# Nanobody mutants against a Streptomyces tetratricopeptide repeat protein

The target was a tetratricopeptide repeat protein from Streptomyces.

Target sequence: MFTELLGDAVRVLGPDNPDTLDVRHELARWRGRAGDAAGAAAAFAELVLDRIRVQGPDHPHTLLSRHNLALWTGEAGDAPGAAAAFAELVVDRRRVLGPEHPDTVKSARALAHWREQPGPHSHTVQ

Starting nanobody (VHH), numbered sequentially along the chain: DVQLQESGGGLVQAGGSLRLSCAASGSTSSIVSMGWWRQAPGKEREFVARINNAGRTYLADSVKGRFTISIDSAENTLALQMNRLKPEDTAVYYCFAFKVIAYWGQGTQVTVSS

Here is the predicted structure of the unmutated complex.
């Protein structure tokens, strides 16, 4: 299980080792897929901050974790927050990877999606 | 939106102490972590310290044992106690708060003279 793998990775490799950070990424992703969107978002927020410190703000894995943070923020009901995060990420991915890179396009599509969603206090009129 | 205001910077002699403060206002209830980054002239911005909403602290190796980060929940104020300051601590210190994106203060200058 990823939880036991994380414990082993921290013990053997240390908390800041890139492989340990990758295990945290996968654990957070599966947490969201299991229905805990808010928990996934919280875990990705901590991971993003650690990846910025350890790997730098422009590292592809840092950018990937930011994508997932934005995704699970939206899935947890915060569409305006998700849209804000994807908007920043699209700018950074365009700069780092170029505007036509598949990951840049993916984030831009996600931005468009979350801009169309109602926020926590918004309602669609029937 | 979160607004951040730093204070407490200034000029101090090497070996001295300063205490930086950062007041957070606006939509503060979902802040995950708060902290400090610094930027010396001609250098990239570097991490100094952060504290998360569970109270866990993280400090850069260059400041461990000299700097302490804390939060005053009664005043929504982040503090950085800087002791045994060195000339290499000279920088603009930026407060940050993280929700889903980072919010930054305007920075406060710390100058440590020989």
């Amino acid at each position: 299980m990823f939880t036991e793998l994380l414990g082993d990775a921290v013990r053997v490799l240390g908390p800041d080792n890139p492989d340990t950070l990758d295990v945290r990424h996968e654990l957070a992703r599966w947490r969201g897929r299991a229905g805990d969107a808010a928990g996934a978002a919280a875990a990705f927020a901590e991971l993003v901050l650690d990846r910025i410190r350890v790997q730098g703000p422009d590292h592809p894995h840092t950018l990937l974790s930011r994508h997932n943070l934005a995704l699970w923020t939206g899935e947890a009901g915060d569409a305006p927050g998700a849209a804000a995060a994807f908007a920043e990420l699209v700018v950074d991915r365009r700069r780092v990877l170029g505007p036509e890179h598949p990951d840049t396009v993916k984030s831009a599509r996600a931005l468009a999606h979350w801009r169309e969603q109602p926020g926590p206090h918004s309602h669609t009129v029937q | 939106d979160v607004q951040l205001q730093e204070s407490g910077g200034g000029l101090v002699q090497a070996g001295g102490s300063l205490r930086l403060s950062c007041a957070a206002s606006g939509s503060t209830s979902s802040i995950v972590s708060m902290g400090w980054w610094r930027q010396a002239p001609g250098k990239e911005r570097e991490f100094v310290a952060r504290i998360n909403n569970a109270g866990r602290t993280y400090l850069a190796d260059s400041v461990k044992g000299r700097f302490t980060i804390s939060i005053d929940s009664a005043e929504n104020t982040l503090a950085l106690q800087m002791n045994r300051l060195k000339p290499e601590d000279t920088a603009v210190y930026y407060c940050f708060a993280f929700k889903v994106i980072a919010y930054w203060g305007q920075g406060t200058q710390v100058t440590v003279s020989s």

All structures and binding outcomes described here were computed rather than measured.

## S33L

Honestly, the S33L mutant looked like a big step backward in predicted binding. Ser33, in the binder's CDR1, had only grazed target Leu49, and with leucine there the nanobody could not be placed on the target with confidence. A hydrophobic side chain beside a target leucine might seem a natural match, but the result suggested that serine mattered in a way its faint contact did not reveal. The starting design remained the running best.

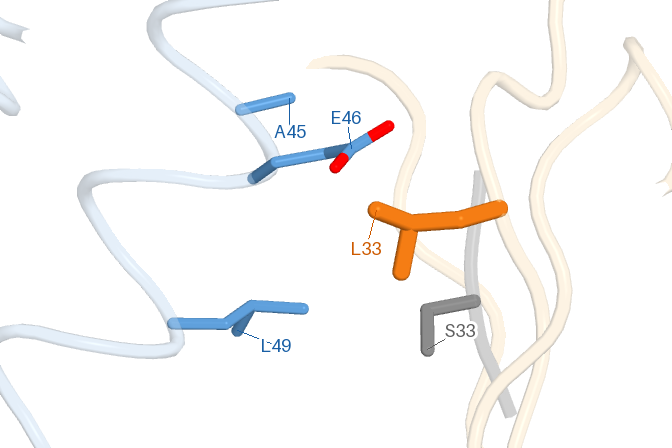
S33L with target Ala45, Glu46 and Leu49, showing the old side chain in gray, the new one in orange and the target's residues in blue. Dashes in these pictures mark polar contacts in a single prediction; the text goes by what most predictions agree on, which may be fewer bonds.

## F98R

The model output for F98R was severely impaired binding to the target. Phe98, in the binder's CDR3, had rested against target Ala45, Leu49 and Leu69, whereas the arginine mutant yielded no reliable complex. Those target side chains are all nonpolar, so they probably offered nothing to offset the cost of burying a charge. Phe98 was retained.

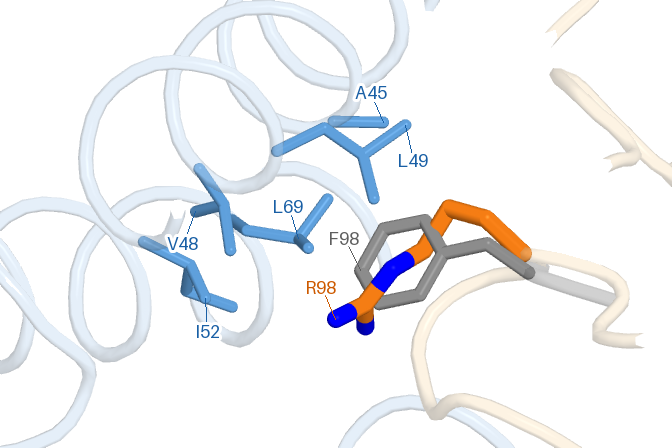
F98R with target Ala45, Val48, Leu49, Ile52 and Leu69.

## S33G

As long as S33G was included, the binder was predicted to fall far short of the running best. Glycine brushed target Leu49 much as serine had. Elsewhere, binder Phe96 settled against Leu49, and binder Arg50 came close to the similarly charged target Arg53. That repulsion, or a more flexible backbone at the glycine, may have contributed to the loss. The mutation was dropped.

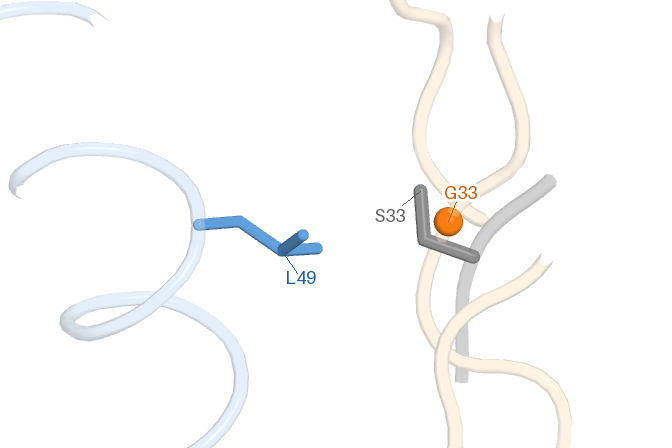
S33G beside target Leu49.

## F98L

The F98L mutant's modelled grip on the target was much looser than before. The binder's Phe98 had covered target Ala45, Leu49 and Leu69, but with leucine no trustworthy binding arrangement emerged. Since leucine is also nonpolar, hydrophobicity alone seemed insufficient, and the patch may need the broad, flat face of a ring. The running best was unchanged.

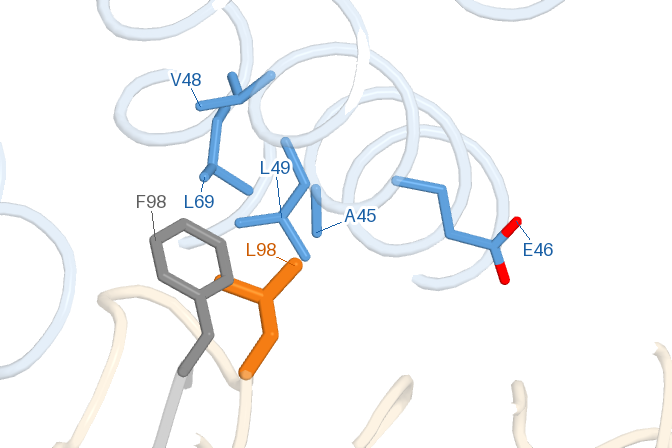
F98L with target Ala45, Glu46, Val48, Leu49 and Leu69.

## I101Y

Benchmarked against the running best, the I101Y mutant ranked lower for predicted binding. Ile101, in the binder's CDR3, had lain against target Ala85 and Glu88. Tyrosine kept those contacts and also reached target Ala84, so the contacts alone did not explain the decline. A compact aliphatic side chain may simply fit this helix surface better than a long aromatic one. Ile101 stayed.

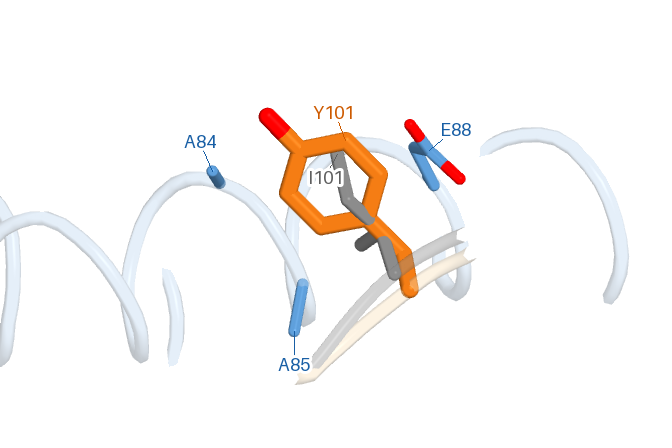
I101Y with target Ala84, Ala85 and Glu88.

## V32F

Following V32F, the binder was expected to hold the target more tightly. Val32, in the binder's CDR1, had reached only target Ala45, while phenylalanine spread over Ala42, Ala45, Glu46 and Leu49. These residues lie on successive turns of a target helix, where the small alanines plausibly left room for a ring to lie flat and bury more surface. The V32F mutant became the running best.

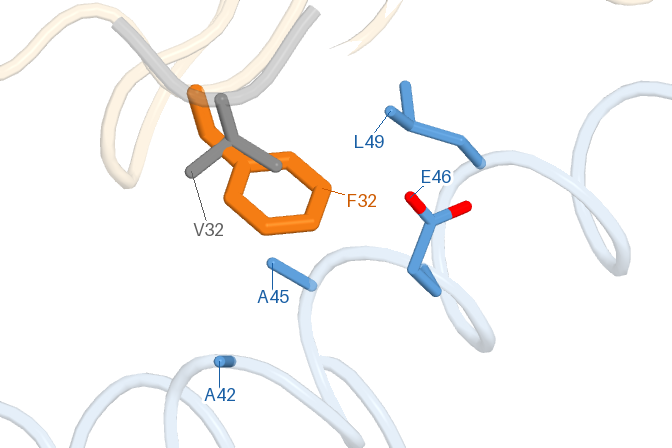
V32F with target Ala42, Ala45, Glu46 and Leu49.

## S33F

In the predictions, the S33F mutant frankly looked like a major setback. The light touch of binder Ser33 on target Leu49 gave way to a complex too uncertain to interpret. The side chain that had helped at position 32 thus failed at its neighbour, perhaps because adjacent residues point into different surroundings. The running best kept V32F alone.

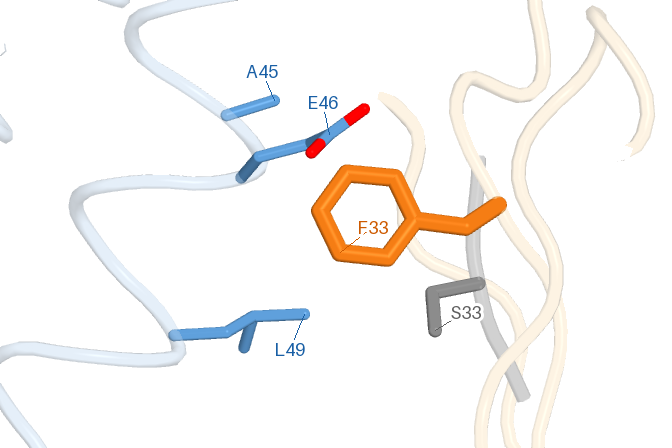
S33F with target Ala45, Glu46 and Leu49.

## S33E

For S33E, the model returned greatly weakened binding. Binder Ser33 had skimmed target Leu49, and the glutamate mutant had no dependable placement from which to read new contacts. A carboxylate would be a poor partner for that leucine and might also be repelled by target Glu46, although charge could not account for the neutral substitutions that had failed here too. Serine was kept.

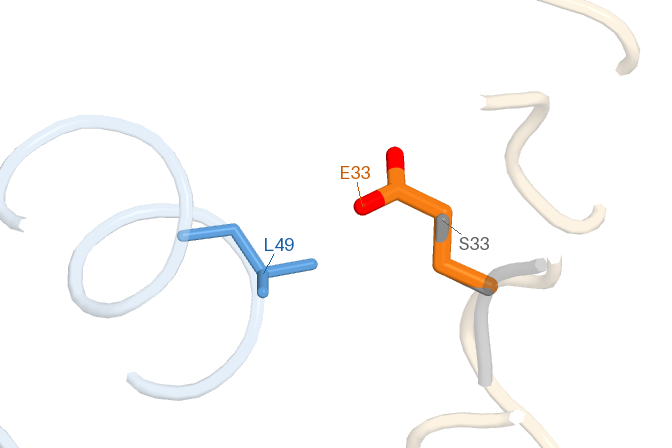
S33E beside target Leu49.

## I101V

With I101V included, the binder was predicted to track the running best closely. Valine met target Ala85 and Glu88 just as isoleucine had. Both side chains are nonpolar and branched at the beta carbon, and the extra carbon of isoleucine apparently added little. With no gain to show, the mutation was not carried forward.

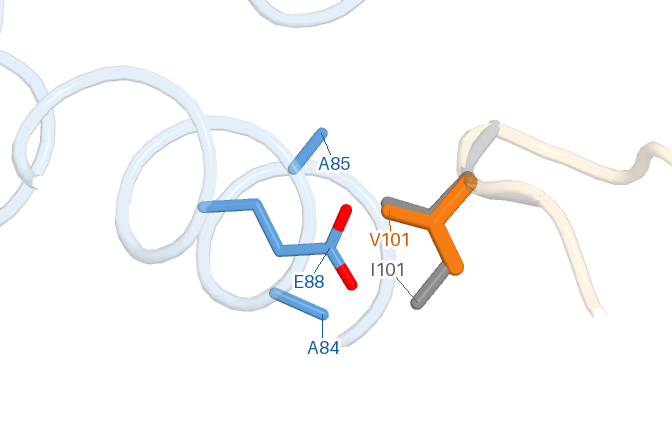
I101V with target Ala84, Ala85 and Glu88.

## R50K

The R50K mutant's computed hold on the target was far weaker than before. Arg50, in the binder's CDR2, had formed salt bridges with target Glu46 and Asp50 while leaning on Leu49. Lysine preserved the positive charge, yet no convincing complex was found. Arginine's longer reach and planar guanidinium group, which donates hydrogen bonds in several directions, were probably needed to engage both acids together. Arg50 remained.

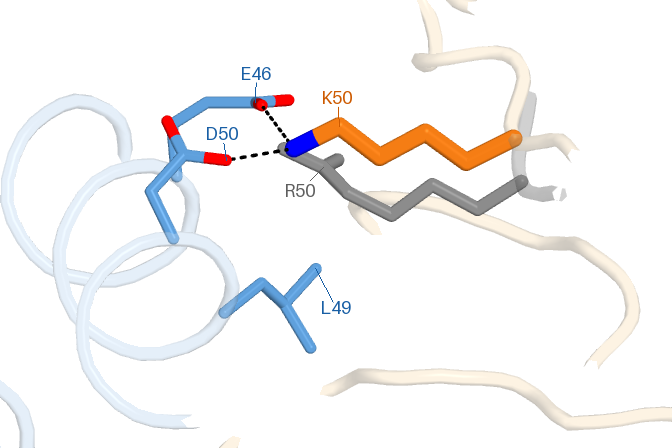
R50K with target Glu46, Leu49 and Asp50.

## F32L

Set against the running best, the F32L mutant ranked far lower for modelled binding. Binder Phe32 had stretched across target Ala42, Ala45, Glu46 and Leu49, whereas leucine made only glancing contact with Ala45 and Glu46. Together with the original valine, this suggested that smaller aliphatic side chains could not cover this stretch of helix as the ring did. Phe32 was retained.

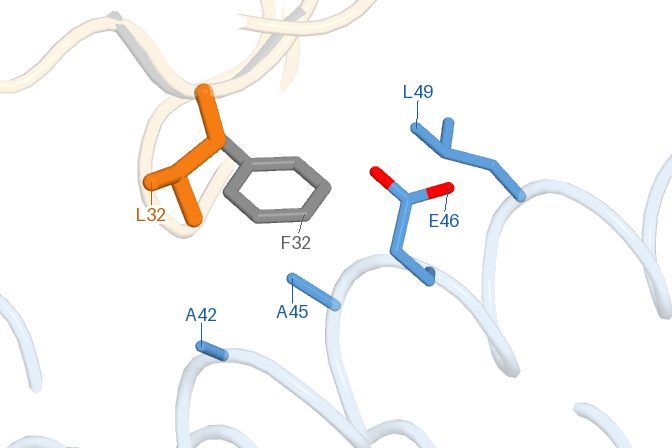
F32L with target Ala42, Ala45, Glu46 and Leu49.

## Y58V

After Y58V, the nanobody was predicted to bind the target more tightly. Tyr58, in the binder's CDR2, had made a hydrogen bond to target Glu46. Valine gave that up and sat against target Arg53 instead. The bond may have been worth little because Glu46 already had binder Arg50 as a partner, while the hydrocarbon stem of an arginine can suit a small nonpolar neighbour. Y58V joined V32F in the running best.

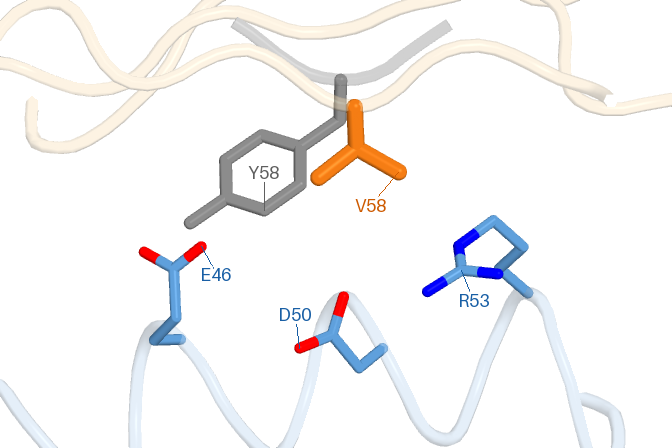
Y58V with target Glu46, Asp50 and Arg53.

## A102F

Honestly, the A102F mutant looked like an improvement in computed binding. Ala102, in the binder's CDR3, had made no consistent contact with the target, but phenylalanine reached target Leu49 and Ile52. The ring likely extended the hydrophobic area already formed by binder Phe98 on Leu49 and the binder's framework residue Trp37 on Ile52. The running best now carried V32F, Y58V and A102F.

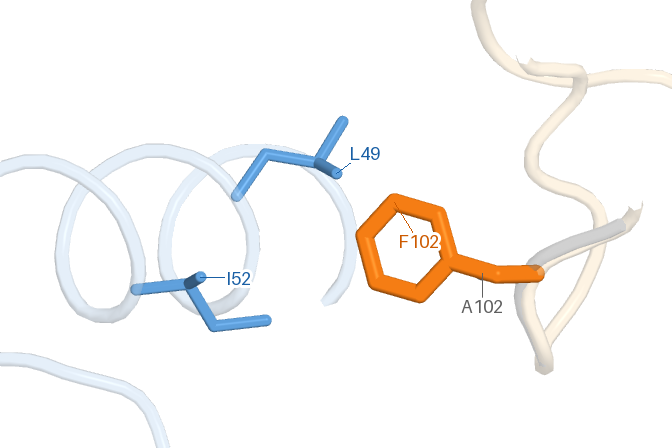
A102F with target Leu49 and Ile52.

## I101P

The model output for I101P showed sharply reduced binding. Proline kept isoleucine's contact with target Glu88 but lost the one with Ala85. Its neighbour, binder Val100, also left target Thr73 and Gly81 and met Leu69 instead. Proline restricts the backbone and lacks an amide hydrogen, so it may have reshaped this part of CDR3. The mutation was discarded.

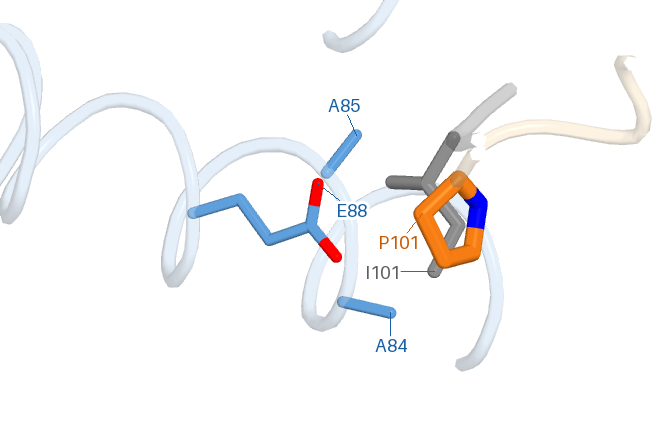
I101P with target Ala84, Ala85 and Glu88.

## R56L

With R56L in place, the binder was expected to perform about as well as the running best. Arginine and leucine at this CDR2 position each made only marginal contact with target Glu46, and a new contact between binder Trp37 and target Arg53 brought no evident benefit. Unlike Arg50, the binder's Arg56 seemed to be peripheral, despite having an acidic residue nearby. The running best stayed as it was.

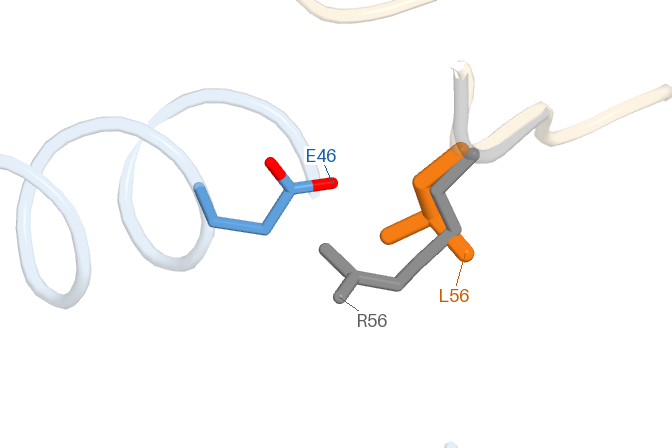
R56L beside target Glu46.

## S33R

The S33R mutant's predicted grip on the target was looser than before. Where serine had hardly reached target Leu49, arginine pressed against Ala45, Glu46 and Leu49 and formed a salt bridge with Glu46. Binder Lys99 also gained a salt bridge with target Asp78, and binder Phe98 and Val100 picked up target Val48 and Leu69, respectively.

However, binder Phe32 lost its contacts with target Ala42, Ala45 and Glu46. Arginine appeared to compete with the ring for the same piece of helix, and the new interactions apparently did not repay that loss. Ser33 was kept.

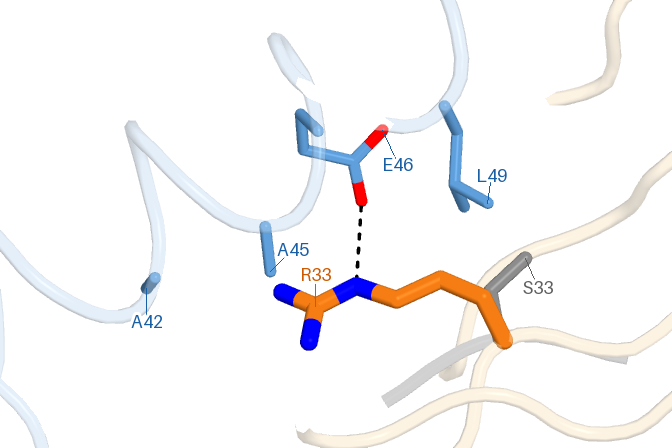
S33R with target Ala42, Ala45, Glu46 and Leu49.

## F98E

Compared with the running best, the F98E mutant ranked much lower for predicted binding. Glutamate still met target Ala45 and Leu49 but lacked phenylalanine's contact with Leu69. Binder Phe32 lost target Glu46 and Leu49 while gaining Ala41, and binder Arg50 came off Leu49 as binder Phe96 moved onto it. Placing a charge on this nonpolar patch probably unsettled the surrounding interface as well. The mutation was not adopted.

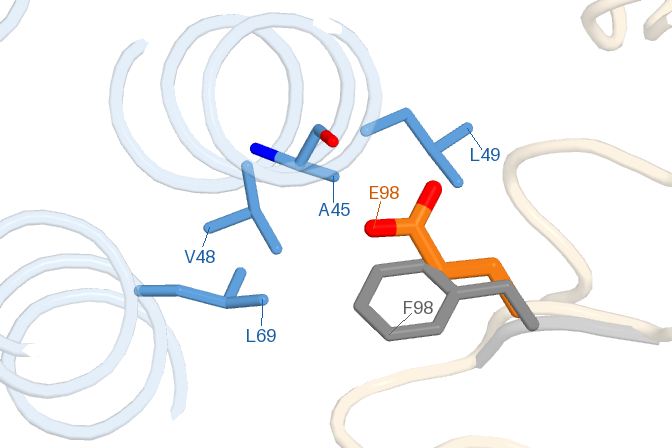
F98E with target Ala45, Val48, Leu49 and Leu69.

## I101D

Following I101D, the nanobody was expected to bind far less tightly. Aspartate lost isoleucine's contact with target Ala85 and stayed against Glu88, bringing negative charges together. Binder Val100 also lost touch with target Gly81. Repulsion combined with poorer nonpolar contact was the likely cause, and Ile101 remained.

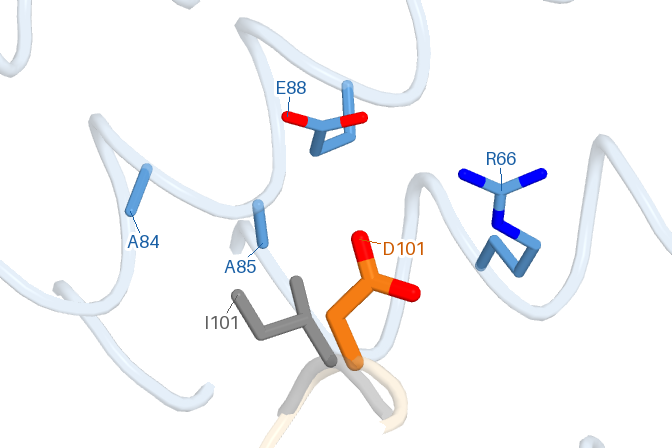
I101D with target Arg66, Ala84, Ala85 and Glu88.

## V100Q

In truth, the V100Q mutant looked like a wash for predicted binding. Val100, in the binder's CDR3, had contacted target Thr73, Gly81 and Ala85. Glutamine held on to Thr73 and Gly81 but let go of Ala85. The position seemed able to accept a longer, neutral polar side chain, perhaps because the amide could stay exposed to water. The mutation was not carried forward.

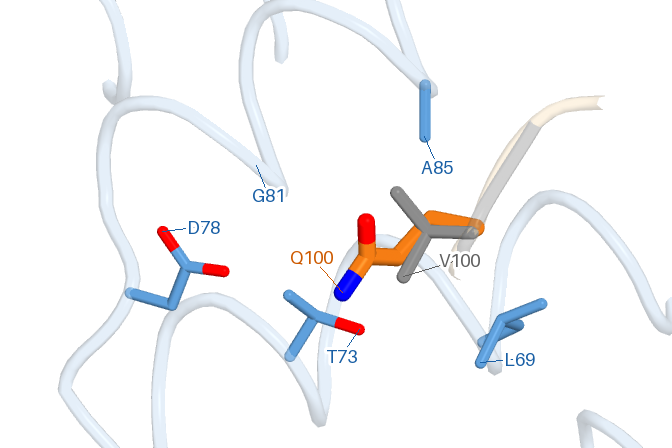
V100Q with target Leu69, Thr73, Asp78, Gly81 and Ala85.

## V32F, Y58V and A102F together

The best design overall combined V32F, Y58V and A102F. It ranked far above the starting nanobody for predicted binding, and its interface was modelled with confidence.

Final sequence: DVQLQESGGGLVQAGGSLRLSCAASGSTSSIFSMGWWRQAPGKEREFVARINNAGRTVLADSVKGRFTISIDSAENTLALQMNRLKPEDTAVYYCFAFKVIFYWGQGTQVTVSS

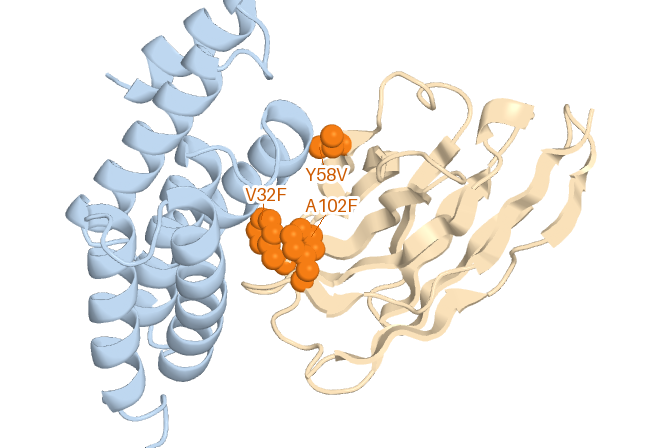
The whole final complex, with the target in pale blue, the binder in pale orange and the side chains changed by V32F, Y58V and A102F as orange spheres.

The predictions favored aromatic coverage of the helical surface around target Ala45 and Leu49. Binder Phe32 lay along target Ala42, Ala45, Glu46 and Leu49, binder Phe98 spanned Ala45, Leu49 and Leu69, and binder Phe102 extended the coverage to Ile52. For the acidic residues beside this patch, they favored arginine at binder position 50, bridging target Glu46 and Asp50, with binder Asn52 adding a hydrogen bond to Glu46. Valine was preferred to tyrosine at binder position 58, against target Arg53. The binder's framework residues Trp37 and Phe47 contacted target Ile52 and Arg53, respectively, although neither they nor Asn52 were varied.

Against target Ala85 and Glu88, the predictions favored isoleucine or valine at binder position 101, while positions 56 and 100 tolerated the substitutions tried. They argued against leucine at binder positions 32 and 98, either charge at 98, lysine at 50, and tyrosine, proline or aspartate at 101. At binder position 33 they favored leaving serine alone: it made little contact, yet every replacement tried lowered predicted binding.